Biochemist: A tryptophan sits on one strand of our target, a HYDIN/VesB/CFA65-like Ig-like domain-containing protein from Bdellovibrio, and the binder is a nanobody.

Target: MKALLFAFLTTLAVSSAHAEEINPVGGTEVIYMGLGSAPYNGTARGSLQLKNTGDQDITKIVWDIKGMGFSAQDNCPTVLKPGKSCQIFVTYWNTFAGPASGTLLVWTSDKNYRVNLSAYGQEPIRPPNPPVPPRFP

Starting nanobody: QVKLQESGGGLVQPGESLTLSCAVSVRIEDLLSVGWYRQAPGKQREMVASIIFNGYEIYLDSVKGRFTVSRDNTKNTVKLQMNSLKPEDTAIYYCNARYDDDGMKVSYWGQGTQVTVSS

This is the structural model for those sequences.
Amino acid sequence: MKALLFAFLTTLAVSSAHAEEINPVGGTEVIYMGLGSAPYNGTARGSLQLKNTGDQDITKIVWDIKGMGFSAQDNCPTVLKPGKSCQIFVTYWNTFAGPASGTLLVWTSDKNYRVNLSAYGQEPIRPPNPPVPPRFP
Amino acid sequence: QVKLQESGGGLVQPGESLTLSCAVSVRIEDLLSVGWYRQAPGKQREMVASIIFNGYEIYLDSVKGRFTVSRDNTKNTVKLQMNSLKPEDTAIYYCNARYDDDGMKVSYWGQGTQVTVSS
């Protein structure tokens, strides 16, 4: 608990910005997740498991995802009870070749996560060049 | 059943400021997030700024430092302060709220308010 913030809210002119409103719950855990390679017009996938290892309910879970080709879905309940888990599933869809990066941001009533996403898109298969004819002196 | 009503749009010149406001029909504390999206003609709707239930703020990279999102939980309002406006900020701006309805994440949208920055 950030007890210092309570004293600042009691009486006088309140500034429009309060530290409590910026990040009122615990810190942010940073995770790196590589999804591997996806064939051209194919996918690569991974998932984040959220497990409640505490003794309190986790009552809010929300996320946003950024990065070209990255998308997500979840199976998280409204309340994630102690000892229970849910997952956020991440998909990378390769529509152009090369390295790809994205970010999945997750906020819960217990903890926040920043997931740095990486993937690699394979190039389309190209036919080989025809053989070069031999040169004669 | 969350109802959202935007106001404050209009026509401005480049470099000017504008404040959008959104009235929310339920307690903002009960929502997963509130914020602002925009859609320019021929483009997909994009998130501009959002406030998460825990107070964390997210901004589109191109508006960071120019736009500020805020909420007033006692008045059930969300505001977007838009400074240093540019022609590329021209769009319909939508208030958005996300809610967890028994494990189903649901988005609610306002009707939109037009912001036009003259070129």

With each chain numbered sequentially, how do they meet?

Structural biologist: Every structure and binding effect here is inferred by computation, not observed. That tryptophan, the target's Trp107, lies against the nanobody's CDR2 residues Ile52, Phe53, Tyr56 and Ile58. CDR3 reaches the target's Asp64, Asp74 and Thr78.

Biochemist: What happens with I58V in CDR2 and K105R in CDR3?

Structural biologist: Predicted affinity is higher, and both swaps stay. Val58 keeps isoleucine's contact with the target's Trp107. Arg105 retains lysine's salt bridge to the target's Asp74, adds hydrogen bonds to the Ile61 and Cys76 backbones, and rests against Thr78. Arginine's branched tip suits several acceptors, but the pose also shifts, so neither swap gets sole credit.

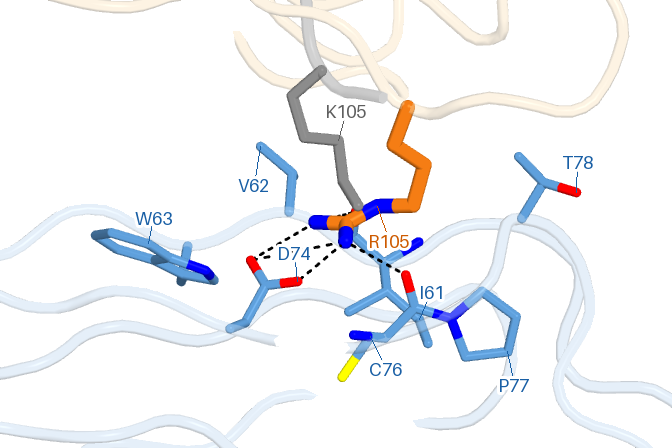
K105R near the target's Ile61, Asp74, Cys76 and Thr78, with the old side chain gray, the new one orange and target residues blue. The close-ups each come from a single predicted structure, whose polar contacts are dashed; some don't hold up in repeat predictions, and the text doesn't count them.

Biochemist: And F53Y with Y56S, in CDR2?

Structural biologist: This mutant has far lower predicted affinity than the best design so far, and no reliable pose. Phe53 lay against the target's Lys60, Val62 and Trp107 through Ser109, while Tyr56 met Val25 and Trp107. Either the added hydroxyl or the lost ring could be responsible.

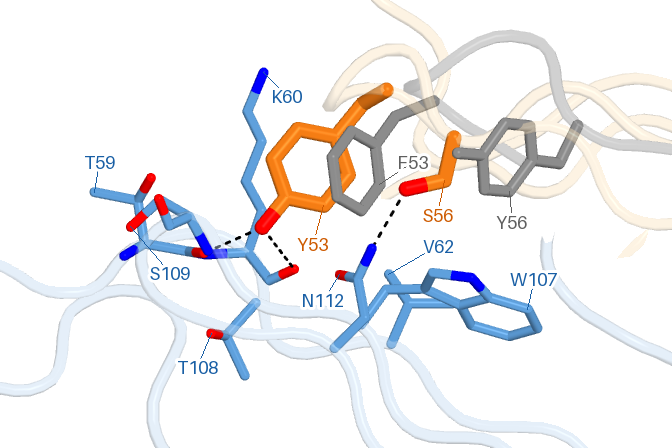
F53Y and Y56S near the target's Lys60, Val62 and Trp107.

Biochemist: What about R105I?

Structural biologist: Predicted affinity is far lower, and the nanobody cannot be placed confidently. Isoleucine's side chain can neither pair with the target's Asp74 nor donate arginine's hydrogen bonds, which probably explains it.

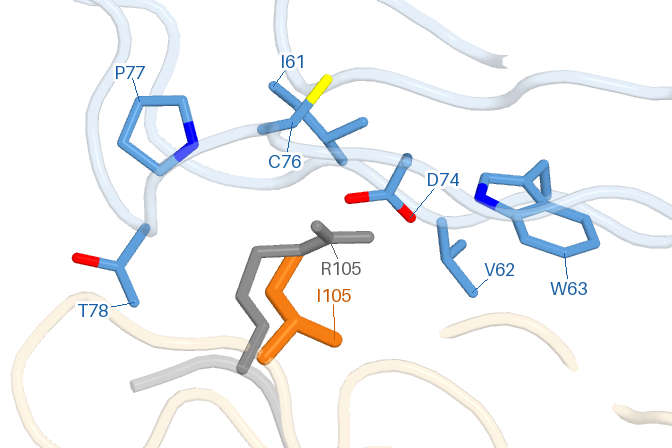
R105I laid onto the earlier pose, near the target's Ile61, Asp74 and Cys76.

Biochemist: How does F53W fare?

Structural biologist: Predicted affinity is higher, so it carries forward. Trp53 gives up phenylalanine's contacts with the target's Val62 and Trp107, keeps Lys60, Thr108 and Ser109, and hydrogen-bonds to the Lys60 backbone. An aromatic ring with its own donor seems to suit that spot. The nanobody's Ser50 also gains a hydrogen bond to the target's Asp64.

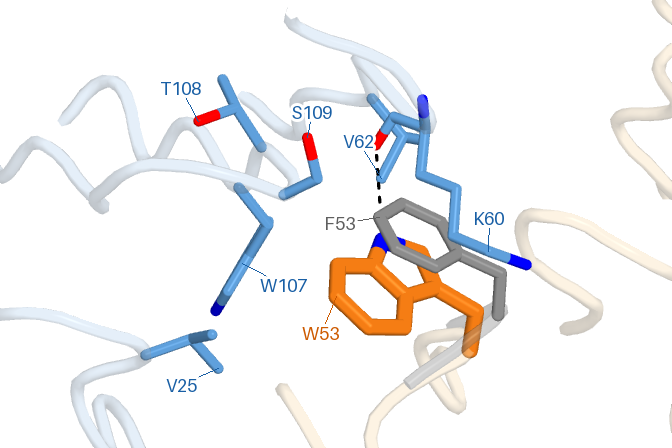
F53W beside the target's Lys60, Thr108 and Ser109.

Biochemist: And N54S with Y56F?

Structural biologist: The pair has much lower predicted affinity. The nanobody's Asn54 only brushed the target, and serine makes no lasting contact. Tyr56 lay against the target's Ile22, Asn23 and Trp107 and hydrogen-bonded to Asn23, whereas phenylalanine merely grazes Trp107. Losing that polar tip may matter, though the swaps are not separated.

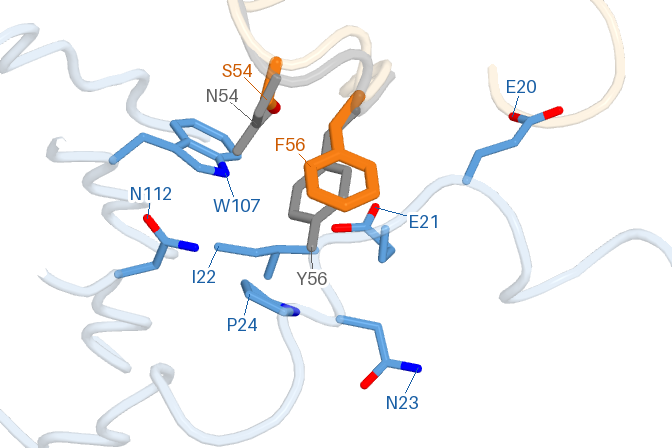
Y56F and N54S near the target's Ile22, Asn23 and Trp107.

Biochemist: What does G103D do in CDR3?

Structural biologist: Predicted affinity is essentially unchanged, and glycine stays. Its backbone hydrogen bond to the target's Thr78 gives way to a faint touch from aspartate, so that bond appears dispensable.

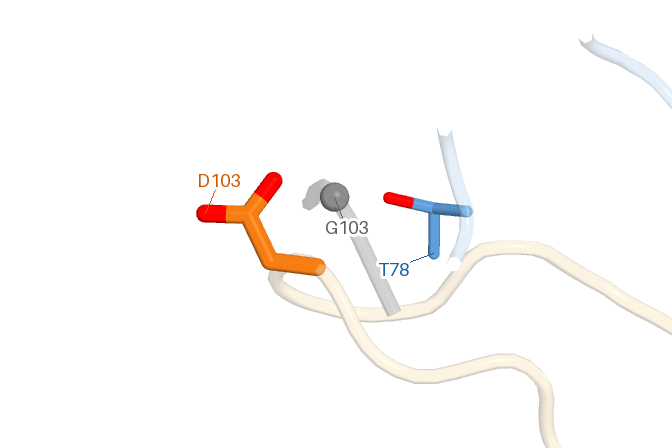
G103D beside the target's Thr78.

Biochemist: How about E57N in CDR2 with D100M in CDR3?

Structural biologist: Predicted affinity is far lower, with no dependable pose. The nanobody's Glu57 hardly reached the target's Glu20, and its Asp100 leaned on Thr78. Such modest contacts do not explain so large a loss.

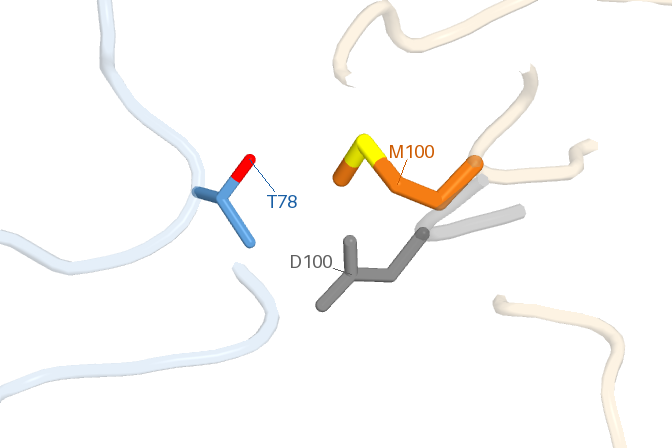
D100M beside the target's Thr78.

Biochemist: And Y56L with G103F?

Structural biologist: Here too predicted affinity is far lower, and the placement is uncertain. Leucine cannot make tyrosine's hydrogen bond to the target's Asn23, and phenylalanine may crowd the spot where glycine met Thr78. Either could contribute.

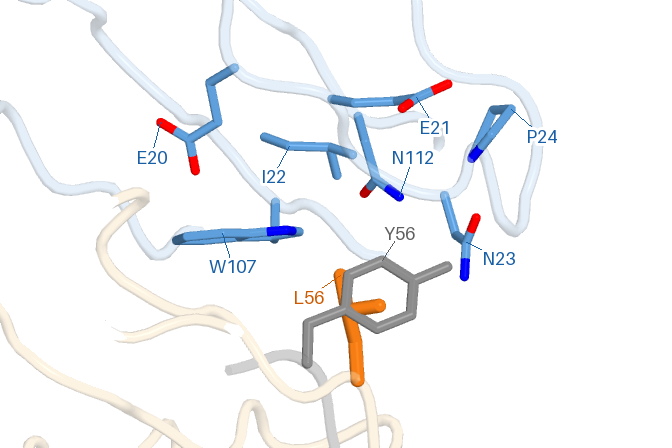
Y56L near the target's Ile22, Asn23 and Trp107.

Biochemist: What comes of I52V with Y56K?

Structural biologist: Predicted affinity is higher, and both swaps join the best design so far. Val52 and Lys56 still contact the target's Trp107, although tyrosine's links to Ile22 and Asn23 disappear, so those are not essential. Lysine's long, positive side chain can suit an aromatic face, but its effect cannot be separated from valine's. The nanobody's Leu32 also regains contact with the target's Val62.

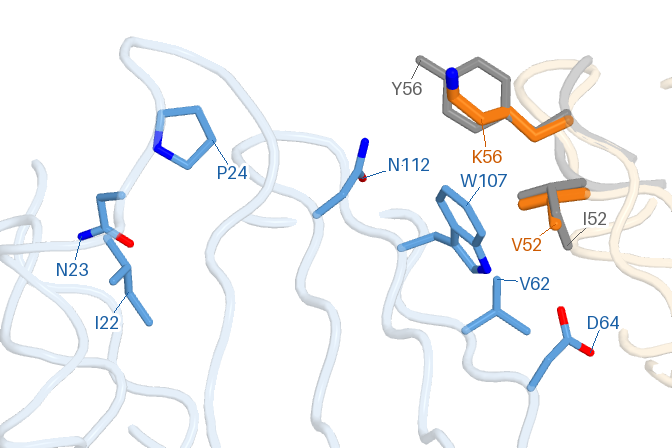
Y56K and I52V around the target's Trp107.

Biochemist: And R98K with G103D, in CDR3?

Structural biologist: This mutant is about level in predicted affinity and is not kept. Lys98 still touches the target's Val62 but loses arginine's hydrogen bond to the Trp63 backbone, apparently at little cost. Residue 103 only skims the target's Thr78 either way.

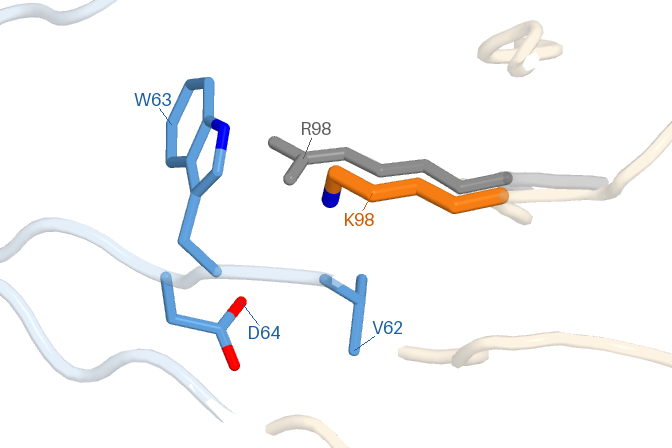
R98K near the target's Val62 and Trp63.

Biochemist: What if G103D comes with D100A?

Structural biologist: Predicted affinity hardly moves, so neither is adopted. Alanine has less contact with the target's Thr78 than aspartate had, and residue 103 remains peripheral. The nanobody's Asp101 and Met104 gain backbone hydrogen bonds to Thr78, perhaps compensating.

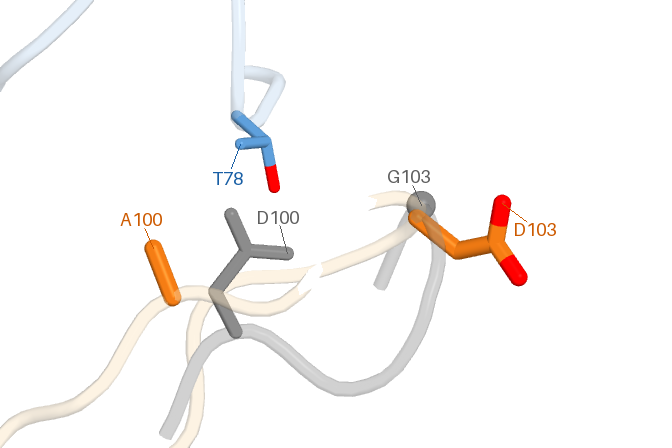
D100A and G103D beside the target's Thr78.

Biochemist: How does S50T do in CDR2?

Structural biologist: It has lower predicted affinity. Threonine keeps serine's hydrogen bond to the target's Asp64 and also presses against that residue, but the nanobody's Lys56 loses Trp107 and its Gln44 stops nestling against Gly69. The extra methyl may nudge the surfaces out of fit.

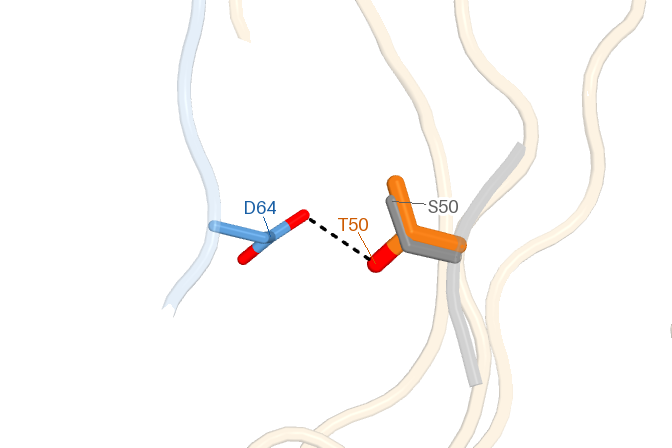
S50T beside the target's Asp64.

Biochemist: And E29A in CDR1 with D100P?

Structural biologist: Predicted affinity is lower. The nanobody's residue 29 has no stable target contact before or after, and proline scarcely meets the target's Thr78, where aspartate rested. Alanine's similarly faint contact was tolerated, so proline may constrain the loop, though E29A could contribute.

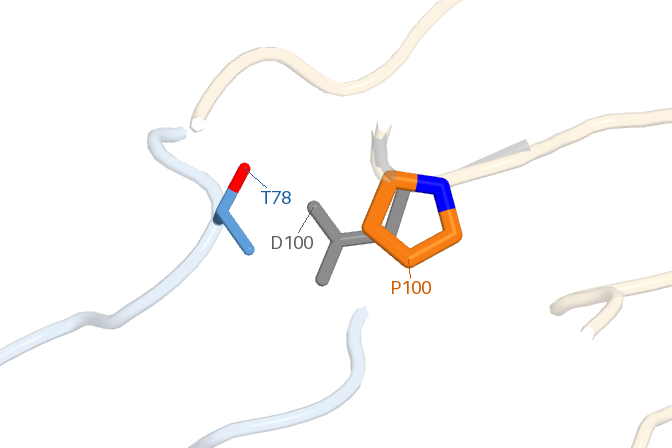
D100P beside the target's Thr78.

Biochemist: What about S50G with R98K?

Structural biologist: Predicted affinity is far lower, and no trustworthy pose emerges. Glycine lacks the hydroxyl that bonded to the target's Asp64, and Arg98 had met Val62 and the Trp63 backbone. R98K was tolerated earlier, which points toward glycine or the combination.

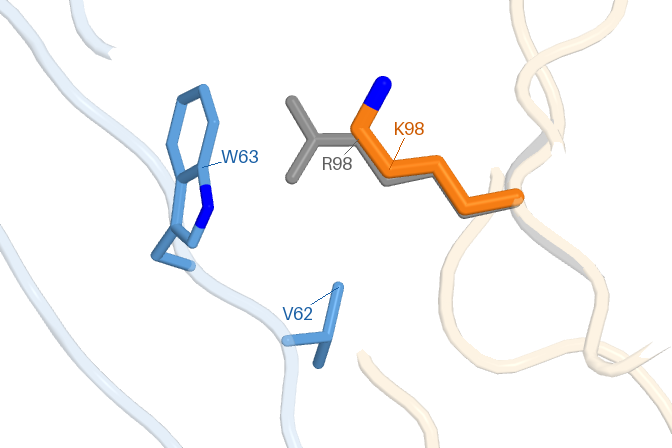
R98K laid onto the earlier pose, near the target's Val62 and Trp63.

Biochemist: And R105F?

Structural biologist: The result is far lower predicted affinity, without a convincing pose. Like isoleucine, phenylalanine offers nothing to replace arginine's bonds with the target's Asp74 and the Ile61 and Cys76 backbones. Bulk alone seems insufficient.

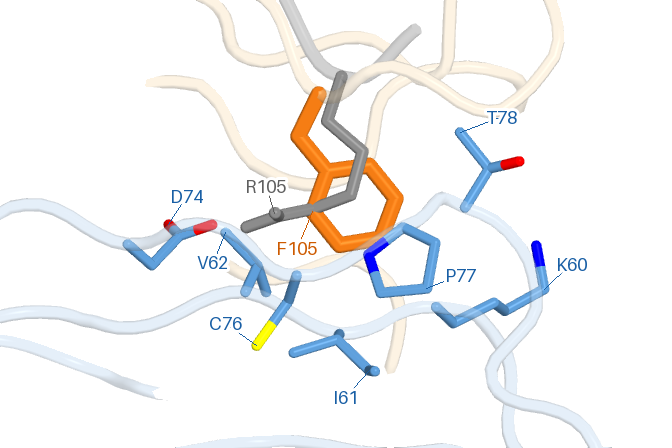
R105F laid onto the earlier pose, near the target's Ile61, Asp74 and Cys76.

Biochemist: How do V52M and V58R fare?

Structural biologist: Predicted affinity is much lower, and the docking becomes unreliable. Val52 sat against the target's Trp107, and Val58 against its Asp64 and Leu105. Longer side chains may overfill this patch, even though arginine could in principle pair with Asp64.

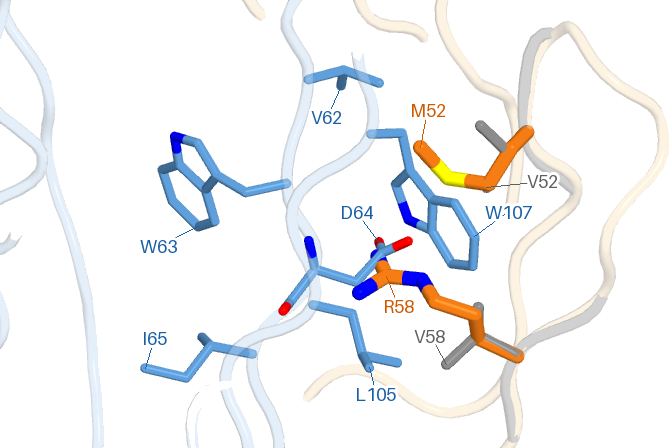
V58R and V52M laid onto the earlier pose, near the target's Asp64, Leu105 and Trp107.

Biochemist: And W53F?

Structural biologist: Predicted affinity is lower, so tryptophan stays. Phenylalanine recovers the target's Val62 and Trp107 but loses the hydrogen bond to the Lys60 backbone, and the nanobody's Ser50 lets go of Asp64. This mirrors F53W, suggesting those bonds outweigh the broader packing.

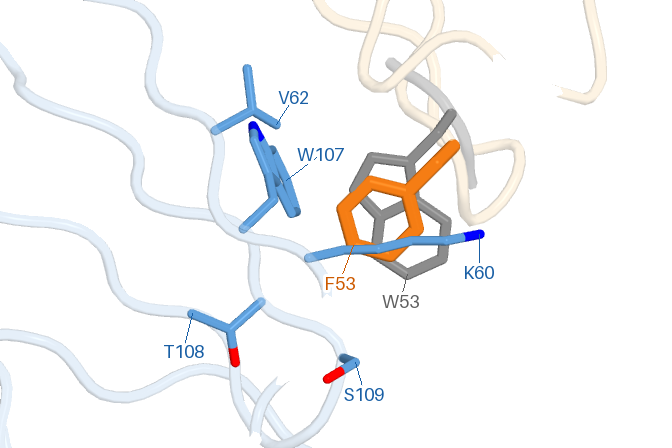
W53F near the target's Lys60, Val62 and Trp107.

Biochemist: Which design is best overall?

Structural biologist: The one carrying I52V, F53W, Y56K, I58V and K105R. Its predicted affinity is far higher than the starting design's, and its interface is modelled confidently.

Final nanobody: QVKLQESGGGLVQPGESLTLSCAVSVRIEDLLSVGWYRQAPGKQREMVASIVWNGKEVYLDSVKGRFTVSRDNTKNTVKLQMNSLKPEDTAIYYCNARYDDDGMRVSYWGQGTQVTVSS

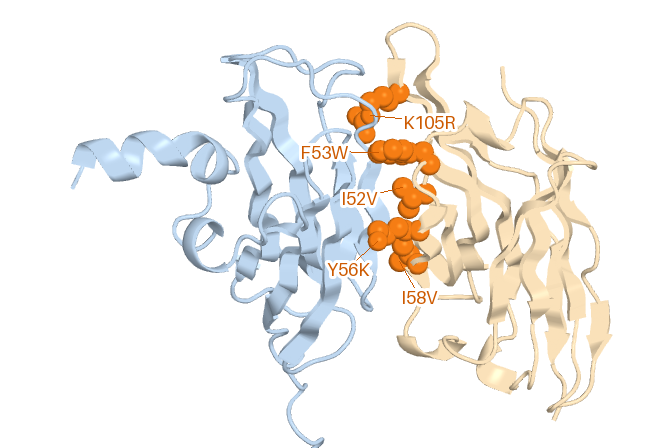
The whole final complex, with the target pale blue, the nanobody pale orange and side chains that differ from the start as orange spheres.

Biochemist: What does this target want from a binder?

Structural biologist: The predictions favor arginine at nanobody position 105, bonding to the target's Asp74 and nearby backbone, and tryptophan at 53, bonding to the target's Lys60 backbone. Serine at 50 suits the target's Asp64. Compact valines at 52 and 58, with lysine at 56, suit the target's Trp107 and Leu105 patch, though those swaps only came in pairs. Nanobody positions 98, 100 and 103 tolerate lysine, alanine and aspartate respectively.

The predictions argue against hydrophobic replacements at 105, threonine at 50 and phenylalanine at 53. On evidence from paired swaps alone, they also discourage glycine at 50, long side chains at 52 and 58, serine, leucine or phenylalanine at 56, methionine or proline at 100, and phenylalanine at 103.